# Changing a minibinder against dihydrofolate reductase

The target is an actinomycete dihydrofolate reductase, an enzyme of folate metabolism.

Target sequence: MTFSATVFIGTSLDGYIARPDDDIEWLNSRGEKAGDLGFDLGFTEFLDSVDAVIMGRNTYDKVVGFGEENWHYDGRHVGVLSTTLPEDADPRITVYRDIDSLLTDLDQRGIKHVYPDGGRLIQSFIRAGRVDAFIISIAPVLIGAGHRLFGELTKDIPLRLDSTADLGGFAQLRYTLEK

The site spans helices and loops, mixing aromatic side chains with polar groups. The binder is a helical protein of 73 residues.

Starting binder: MEKDFTPAQVAKSRGYAATLRRLQREAREAEERGASPAEQENARDSVSAFEAYVFRLVMIKQFLFVVELAKQQ

Predicted starting complex, target first:
Amino acid sequence: MTFSATVFIGTSLDGYIARPDDDIEWLNSRGEKAGDLGFDLGFTEFLDSVDAVIMGRNTYDKVVGFGEENWHYDGRHVGVLSTTLPEDADPRITVYRDIDSLLTDLDQRGIKHVYPDGGRLIQSFIRAGRVDAFIISIAPVLIGAGHRLFGELTKDIPLRLDSTADLGGFAQLRYTLEK
Amino acid sequence: MEKDFTPAQVAKSRGYAATLRRLQREAREAEERGASPAEQENARDSVSAFEAYVFRLVMIKQFLFVVELAKQQ
Repeated sequence: MTFSATVFIGTSLDGYIARPDDDIEWLNSRGEKAGDLGFDLGFTEFLDSVDAVIMGRNTYDKVVGFGEENWHYDGRHVGVLSTTLPEDADPRITVYRDIDSLLTDLDQRGIKHVYPDGGRLIQSFIRAGRVDAFIISIAPVLIGAGHRLFGELTKDIPLRLDSTADLGGFAQLRYTLEK
Repeated sequence: MEKDFTPAQVAKSRGYAATLRRLQREAREAEERGASPAEQENARDSVSAFEAYVFRLVMIKQFLFVVELAKQQ
């Protein structure tokens, strides 16, 4: 029994997920258009379909820092990939020491749909051959520098385009792995 | 902008704005006390991370409402 993993993330047109200083002012310029007021990117509906959320240590620390009132993962398995976080640090999570152990445990739990959150973790899942789908929302802006979504690959990974949509000026692309 | 949202959306937006204000204050305080460059960067990163977190959860105009509310105190 294996799970499917889906990447859900926004980028600039030139492929960045954030500026080097994590500024997101480029999003504000889009929201000023009156005609865009009623759209969303579908993340809440996507998250409703997800059985497990996986994140790195830095993402985990930030979410904890937001406060308990901002924990939106109830009802899901939450995994944190970290070599240093104690296994008993938080009853809401499971700590994994490496990607292989994480992937094995997810298979054994019978989890069906996995959401790996964060650029480095996404790249690790891709290198392990364990990403099945991509939902990429492209903002209509070039920012020129920042953190890229994708890293180096040793071989090409063919994809099939399943759909496209214009969501308030964001081009949302849905791809699945070509099997 | 508030008129564009239900009372529930307004309440949720105010909650997010309160969290954003707290994180922004923490980043300012780290800078003011001369915390290490790494601590100052981490505090600023937490502000941006929360903005991205909210952005994924709500409609874009609601996200902009949250940001605006955080400026007003």

All structures and binding outcomes here are computed, not measured. Each variant changes the template, meaning the best binder so far, and is compared with it.

## p.Glu51Pro

Is binding predicted to improve with p.Glu51Pro?

Result: No, it is far worse. Glu51, in the binder's second helix, rests against target Ile24, but the variant cannot be placed reliably. Proline lacks a backbone NH and probably disrupts the helix.

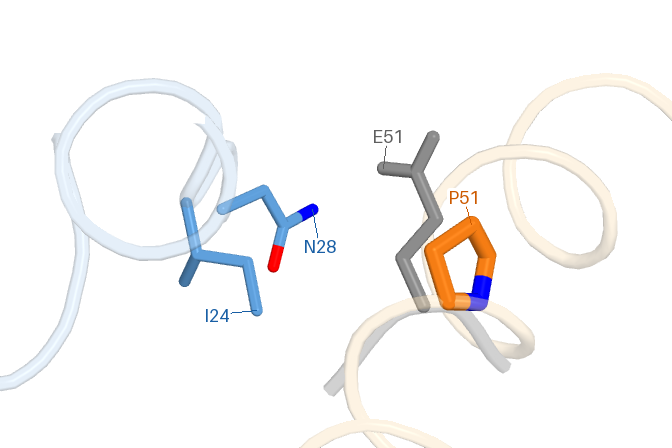
p.Glu51Pro near target Ile24 and Asn28, with the old side chain gray, the new one orange and target residues blue. Dashes in these pictures mark polar contacts in a single prediction; the description keeps to bonds found in a majority of the models.

## p.Leu57Phe

What happens to predicted binding when the binder carries p.Leu57Phe?

Result: It probably improves. Phenylalanine, late in the second helix, keeps leucine's contacts with target Phe43 and His72 and its backbone hydrogen bond to Thr44, and also reaches Leu47. The ring seems to fill this hydrophobic patch better, although binder Arg56 loses its hydrogen bond to target Tyr115. This variant becomes the template.

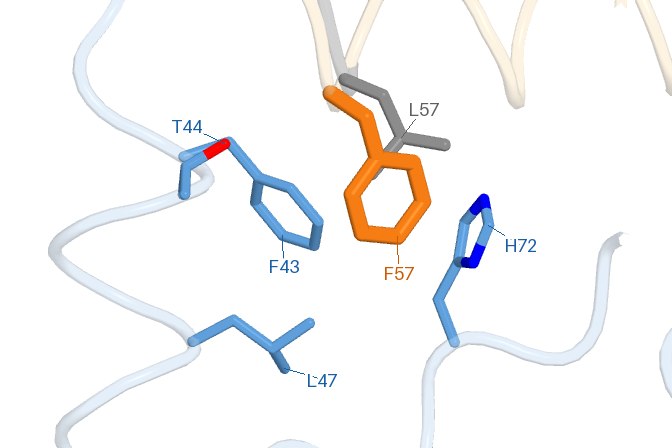
p.Leu57Phe with target Phe43, Thr44, Leu47 and His72.

## p.Thr19Tyr

Where does p.Thr19Tyr stand against the template in predicted binding?

Result: Far behind. Thr19, in the binder's first helix, touches target Phe66 and hydrogen-bonds to Asn70. Tyrosine yields no dependable docking, perhaps because it cannot reproduce that compact polar fit.

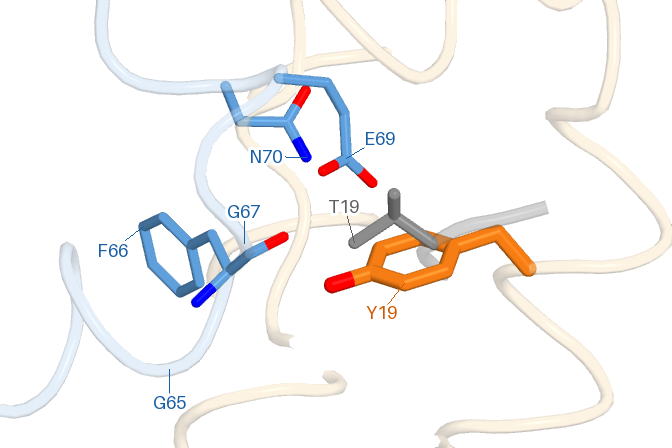
p.Thr19Tyr, laid onto the template's pose, near target Phe66 and Asn70.

## p.Ala52Ser and p.Ile60Val

Is the binder expected to bind better with p.Ala52Ser and p.Ile60Val together?

Result: Yes, better. Binder position 52 trades contact with target Ile24 for a hydrogen bond to Asp23. In the third helix, the smaller Val60 leaves target Gly31, Ala34 and Gly35 for Leu37, while staying against Phe39 and keeping their backbone hydrogen bond. Binder Arg56 also regains target Tyr115. Neither change can be credited alone, and both enter the template.

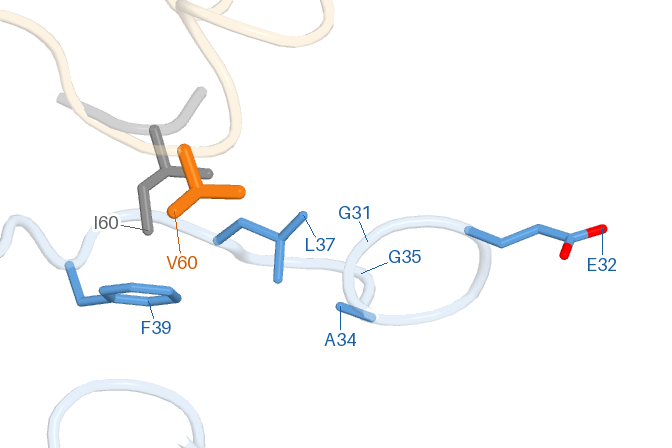
p.Ile60Val with target Gly31, Ala34, Gly35, Leu37 and Phe39.

## p.Phe50Ile

How does predicted binding respond to p.Phe50Ile?

Result: It probably deteriorates sharply. Phe50, in the binder's second helix, lies against target Phe66 and Asn70; with isoleucine, the complex is uncertain. A branched aliphatic group apparently cannot replace the flat ring.

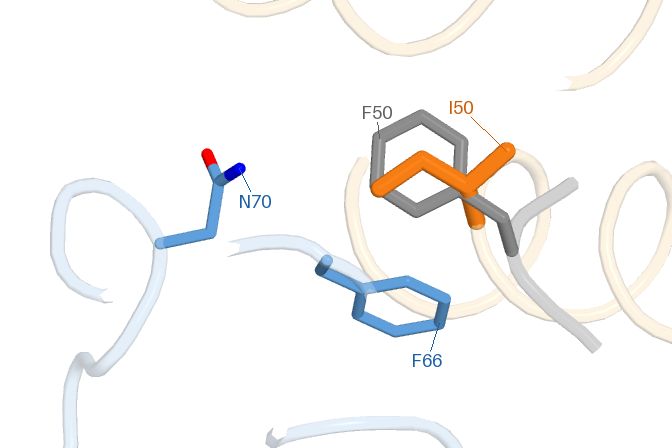
p.Phe50Ile beside target Phe66 and Asn70.

## p.Ala49Val and p.Tyr53Ile

Where do predictions put the variant with p.Ala49Val and p.Tyr53Ile?

Result: Far behind the template. Binder Ala49 sits against target Lys62 and Phe66. A turn along, Tyr53 touches target Phe66, Asn70 and His72 and hydrogen-bonds to the Asn70 backbone. No convincing arrangement survives. Crowding at 49, loss of the ring and hydroxyl at 53, or both could be responsible.

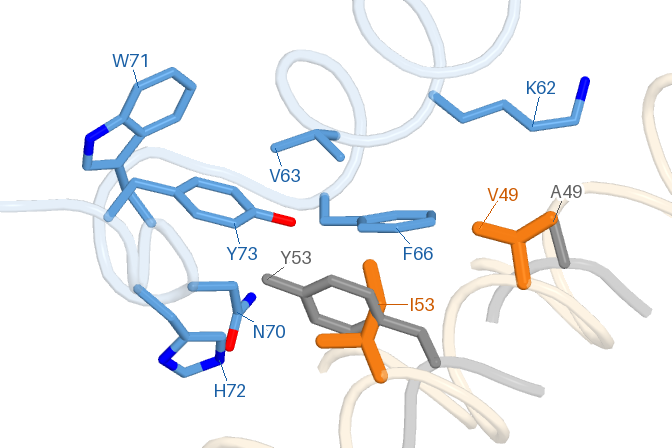
p.Ala49Val and p.Tyr53Ile with target Lys62, Phe66, Asn70 and His72.

## p.Val67Met

Does p.Val67Met give better modelled binding?

Result: No, about the same. Neither side chain at this third-helix position touches the target consistently, which may explain the indifference. The template keeps valine.

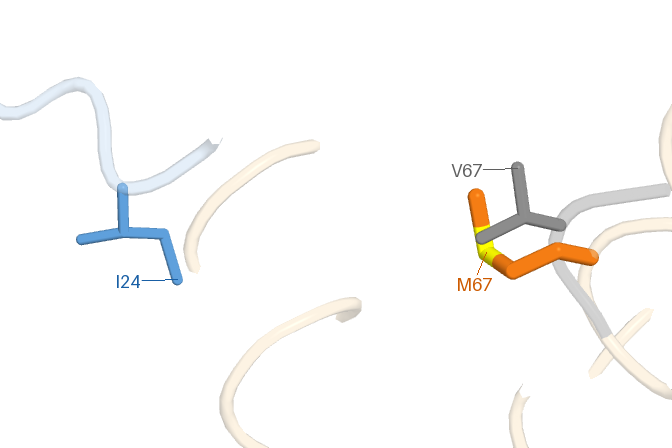
p.Val67Met near target Ile24.

## p.Phe57Gln

What becomes of predicted binding with p.Phe57Gln?

Result: It probably falls steeply. Binder Phe57 nestles among target Phe43, Leu47 and His72, whereas the glutamine variant finds no reliable placement. A polar amide presumably suits this greasy patch less than either leucine or phenylalanine.

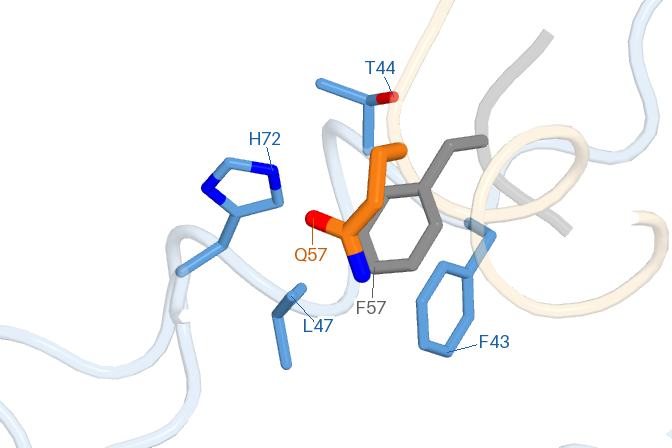
p.Phe57Gln with target Phe43, Leu47 and His72.

## p.Phe50Trp

How does p.Phe50Trp compare with the template in computed binding?

Result: It is far behind. Tryptophan still touches target Phe66 and Asn70, so the contacts do not explain the drop. The larger ring may simply fit less well.

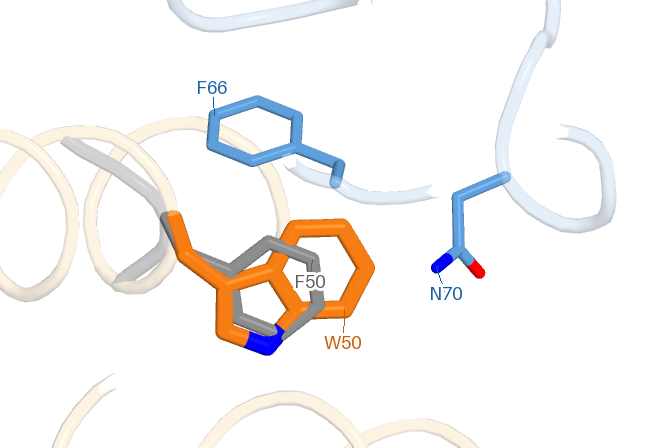
p.Phe50Trp beside target Phe66 and Asn70.

## p.Phe50Ser

Is binding predicted to be better with p.Phe50Ser?

Result: No, much worse. Serine offers little surface to target Phe66 and Asn70, and the docking becomes uncertain. Together with isoleucine and tryptophan, this suggests a need for phenylalanine's particular size and shape.

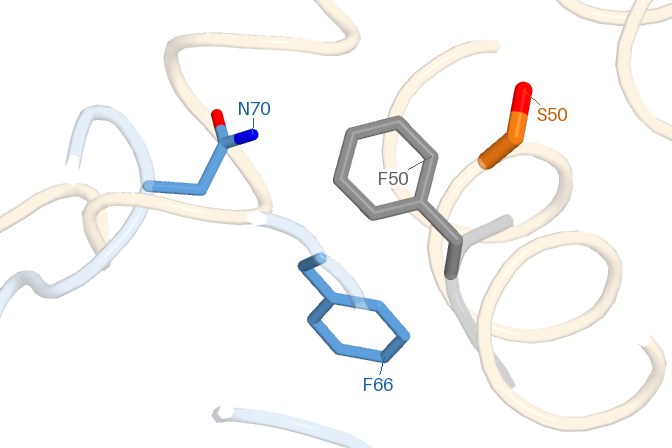
p.Phe50Ser, laid onto the template's pose, beside target Phe66 and Asn70.

## p.Ser52Pro

What is p.Ser52Pro expected to do to binding?

Result: Binding probably deteriorates. Binder position 52 gives up its hydrogen bond to target Asp23 and touches Ile24 instead. Hydrogen bonds from binder Asn42 to target Lys62 and from binder Arg56 to target Tyr115 also vanish, suggesting that proline disturbs the second helix more widely.

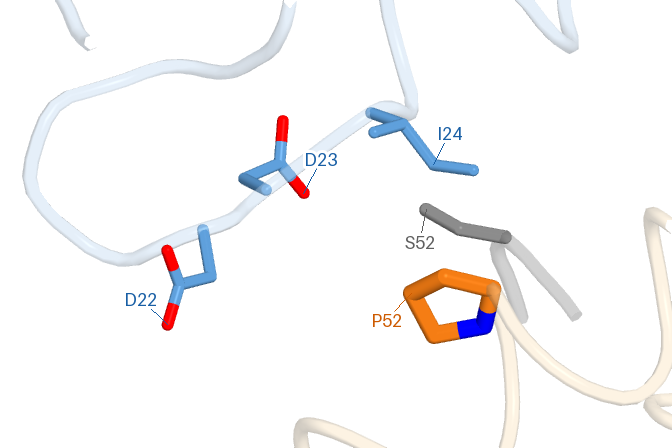
p.Ser52Pro near target Asp23 and Ile24.

## p.Thr19Glu

Where is p.Thr19Glu predicted to stand relative to the template?

Result: Far behind. Glutamate still touches target Phe66 but loses threonine's hydrogen bond to Asn70, and binder Arg22 and Ala49 lose their hold on that same Phe66. Like tyrosine, it may be too long for this spot.

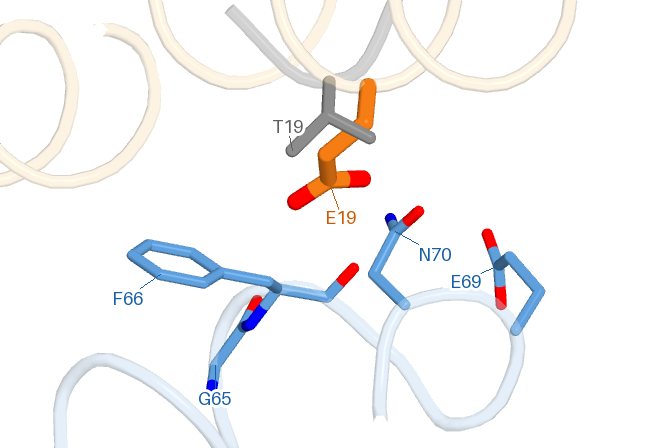
p.Thr19Glu with target Phe66, Glu69 and Asn70.

## p.Glu51Leu

Does modelled binding improve with p.Glu51Leu?

Result: Yes, it is better. Where glutamate touched target Ile24, leucine meets Asp21. Binder Ser48 gains a hydrogen bond to that aspartate, and binder Phe55 reaches target Pro20. Removing a negative charge near target Asp21 and Asp23 plausibly helps, and leucine, unlike proline, suits a helix. This variant becomes the template.

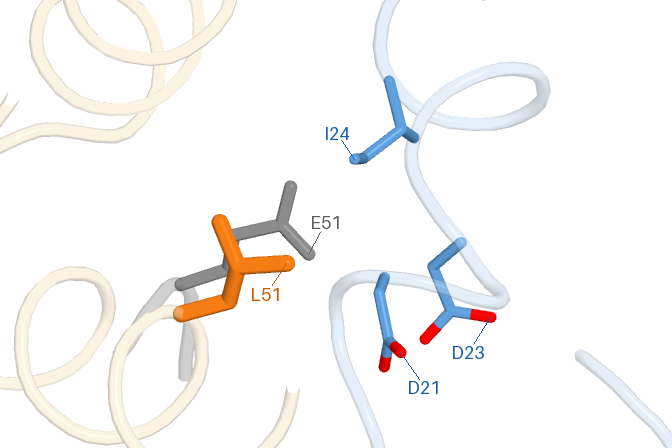
p.Glu51Leu with target Asp21, Asp23 and Ile24.

## p.Tyr16Trp

What happens to computed binding with p.Tyr16Trp?

Result: It probably deteriorates greatly. Tyr16, in the binder's first helix, touches target Asn70 and hydrogen-bonds to His72. Tryptophan bonds to Asn70 instead, and binder Ser48 and Leu51 lose target Asp21. The bulkier ring may shift the whole binder.

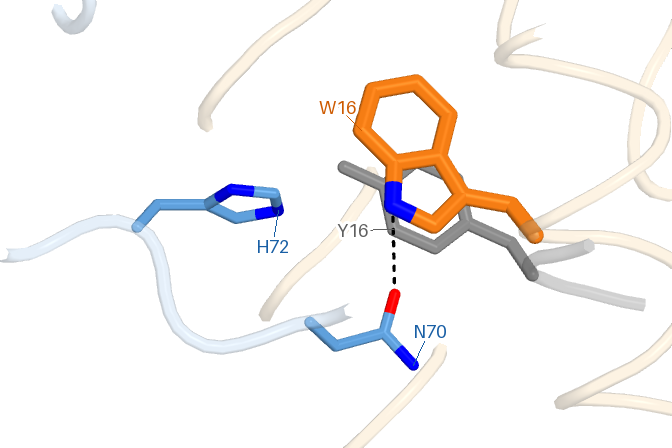
p.Tyr16Trp beside target Asn70 and His72.

## p.Asn42Asp

Where do predictions place p.Asn42Asp?

Result: Level with the template, which keeps asparagine. Asn42, in the binder's second helix, hydrogen-bonds to target Lys62; aspartate forms a salt bridge and a backbone hydrogen bond with it. The cost of shedding water may offset the added attraction.

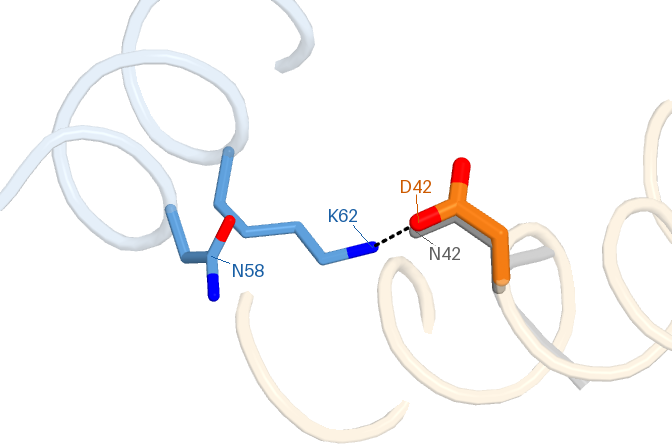
p.Asn42Asp near target Asn58 and Lys62.

## p.Arg56Gln

Is the binder expected to bind better with p.Arg56Gln?

Result: No, about the same. Glutamine, in the second helix, keeps arginine's contact with target Phe43 but loses the hydrogen bond to Tyr115 and the salt bridge to Asp117. Those polar links apparently add little overall. The template keeps arginine.

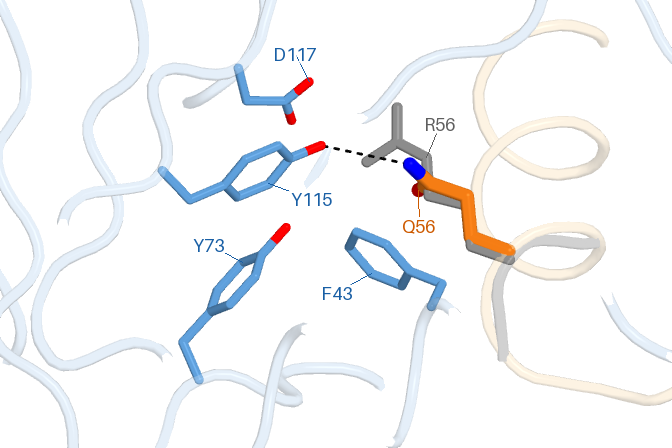
p.Arg56Gln with target Phe43, Tyr115 and Asp117.

## The final binder

The best design carries p.Glu51Leu, p.Ala52Ser, p.Leu57Phe and p.Ile60Val. It is predicted to bind far better than the starting binder, with a confidently modelled interface.

Final binder: MEKDFTPAQVAKSRGYAATLRRLQREAREAEERGASPAEQENARDSVSAFLSYVFRFVMVKQFLFVVELAKQQ

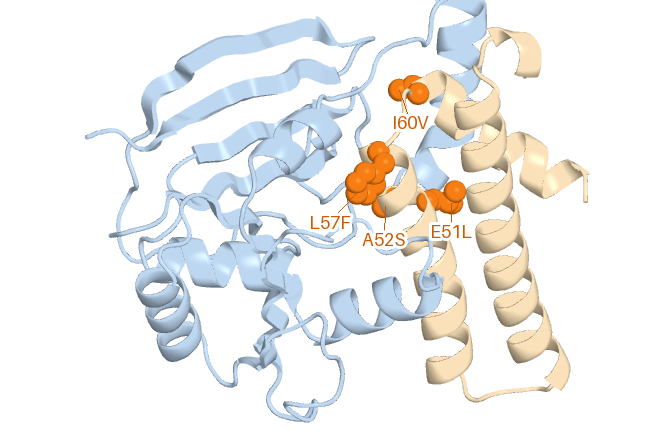
The whole final complex, with the target pale blue, the binder pale orange and the changed side chains as orange spheres.

## What this target wants

The predictions favor close-fitting side chains around target Phe66, Asn70 and His72: tyrosine at binder position 16, a small hydrogen-bonding threonine at 19 and phenylalanine at 50. Binder Ala49 and Tyr53 also seem worth keeping, though they are tested only together.

They also favor a hydrophobic ring at binder position 57, against target Phe43 and Leu47, and an uncharged, helix-friendly leucine at 51, beside target Asp21. Binder Ser52 and Val60 are favored as a pair, although in the final complex the serine touches target Pro20 instead of bonding to Asp23.

Binder positions 42, 56 and 67 tolerate the changes tried, and salt bridges at 42 and 56 bring no clear predicted benefit. The changes to avoid are proline at 51 or 52, larger side chains at 16 or 19, reshaping the ring at 50 and a polar side chain at 57.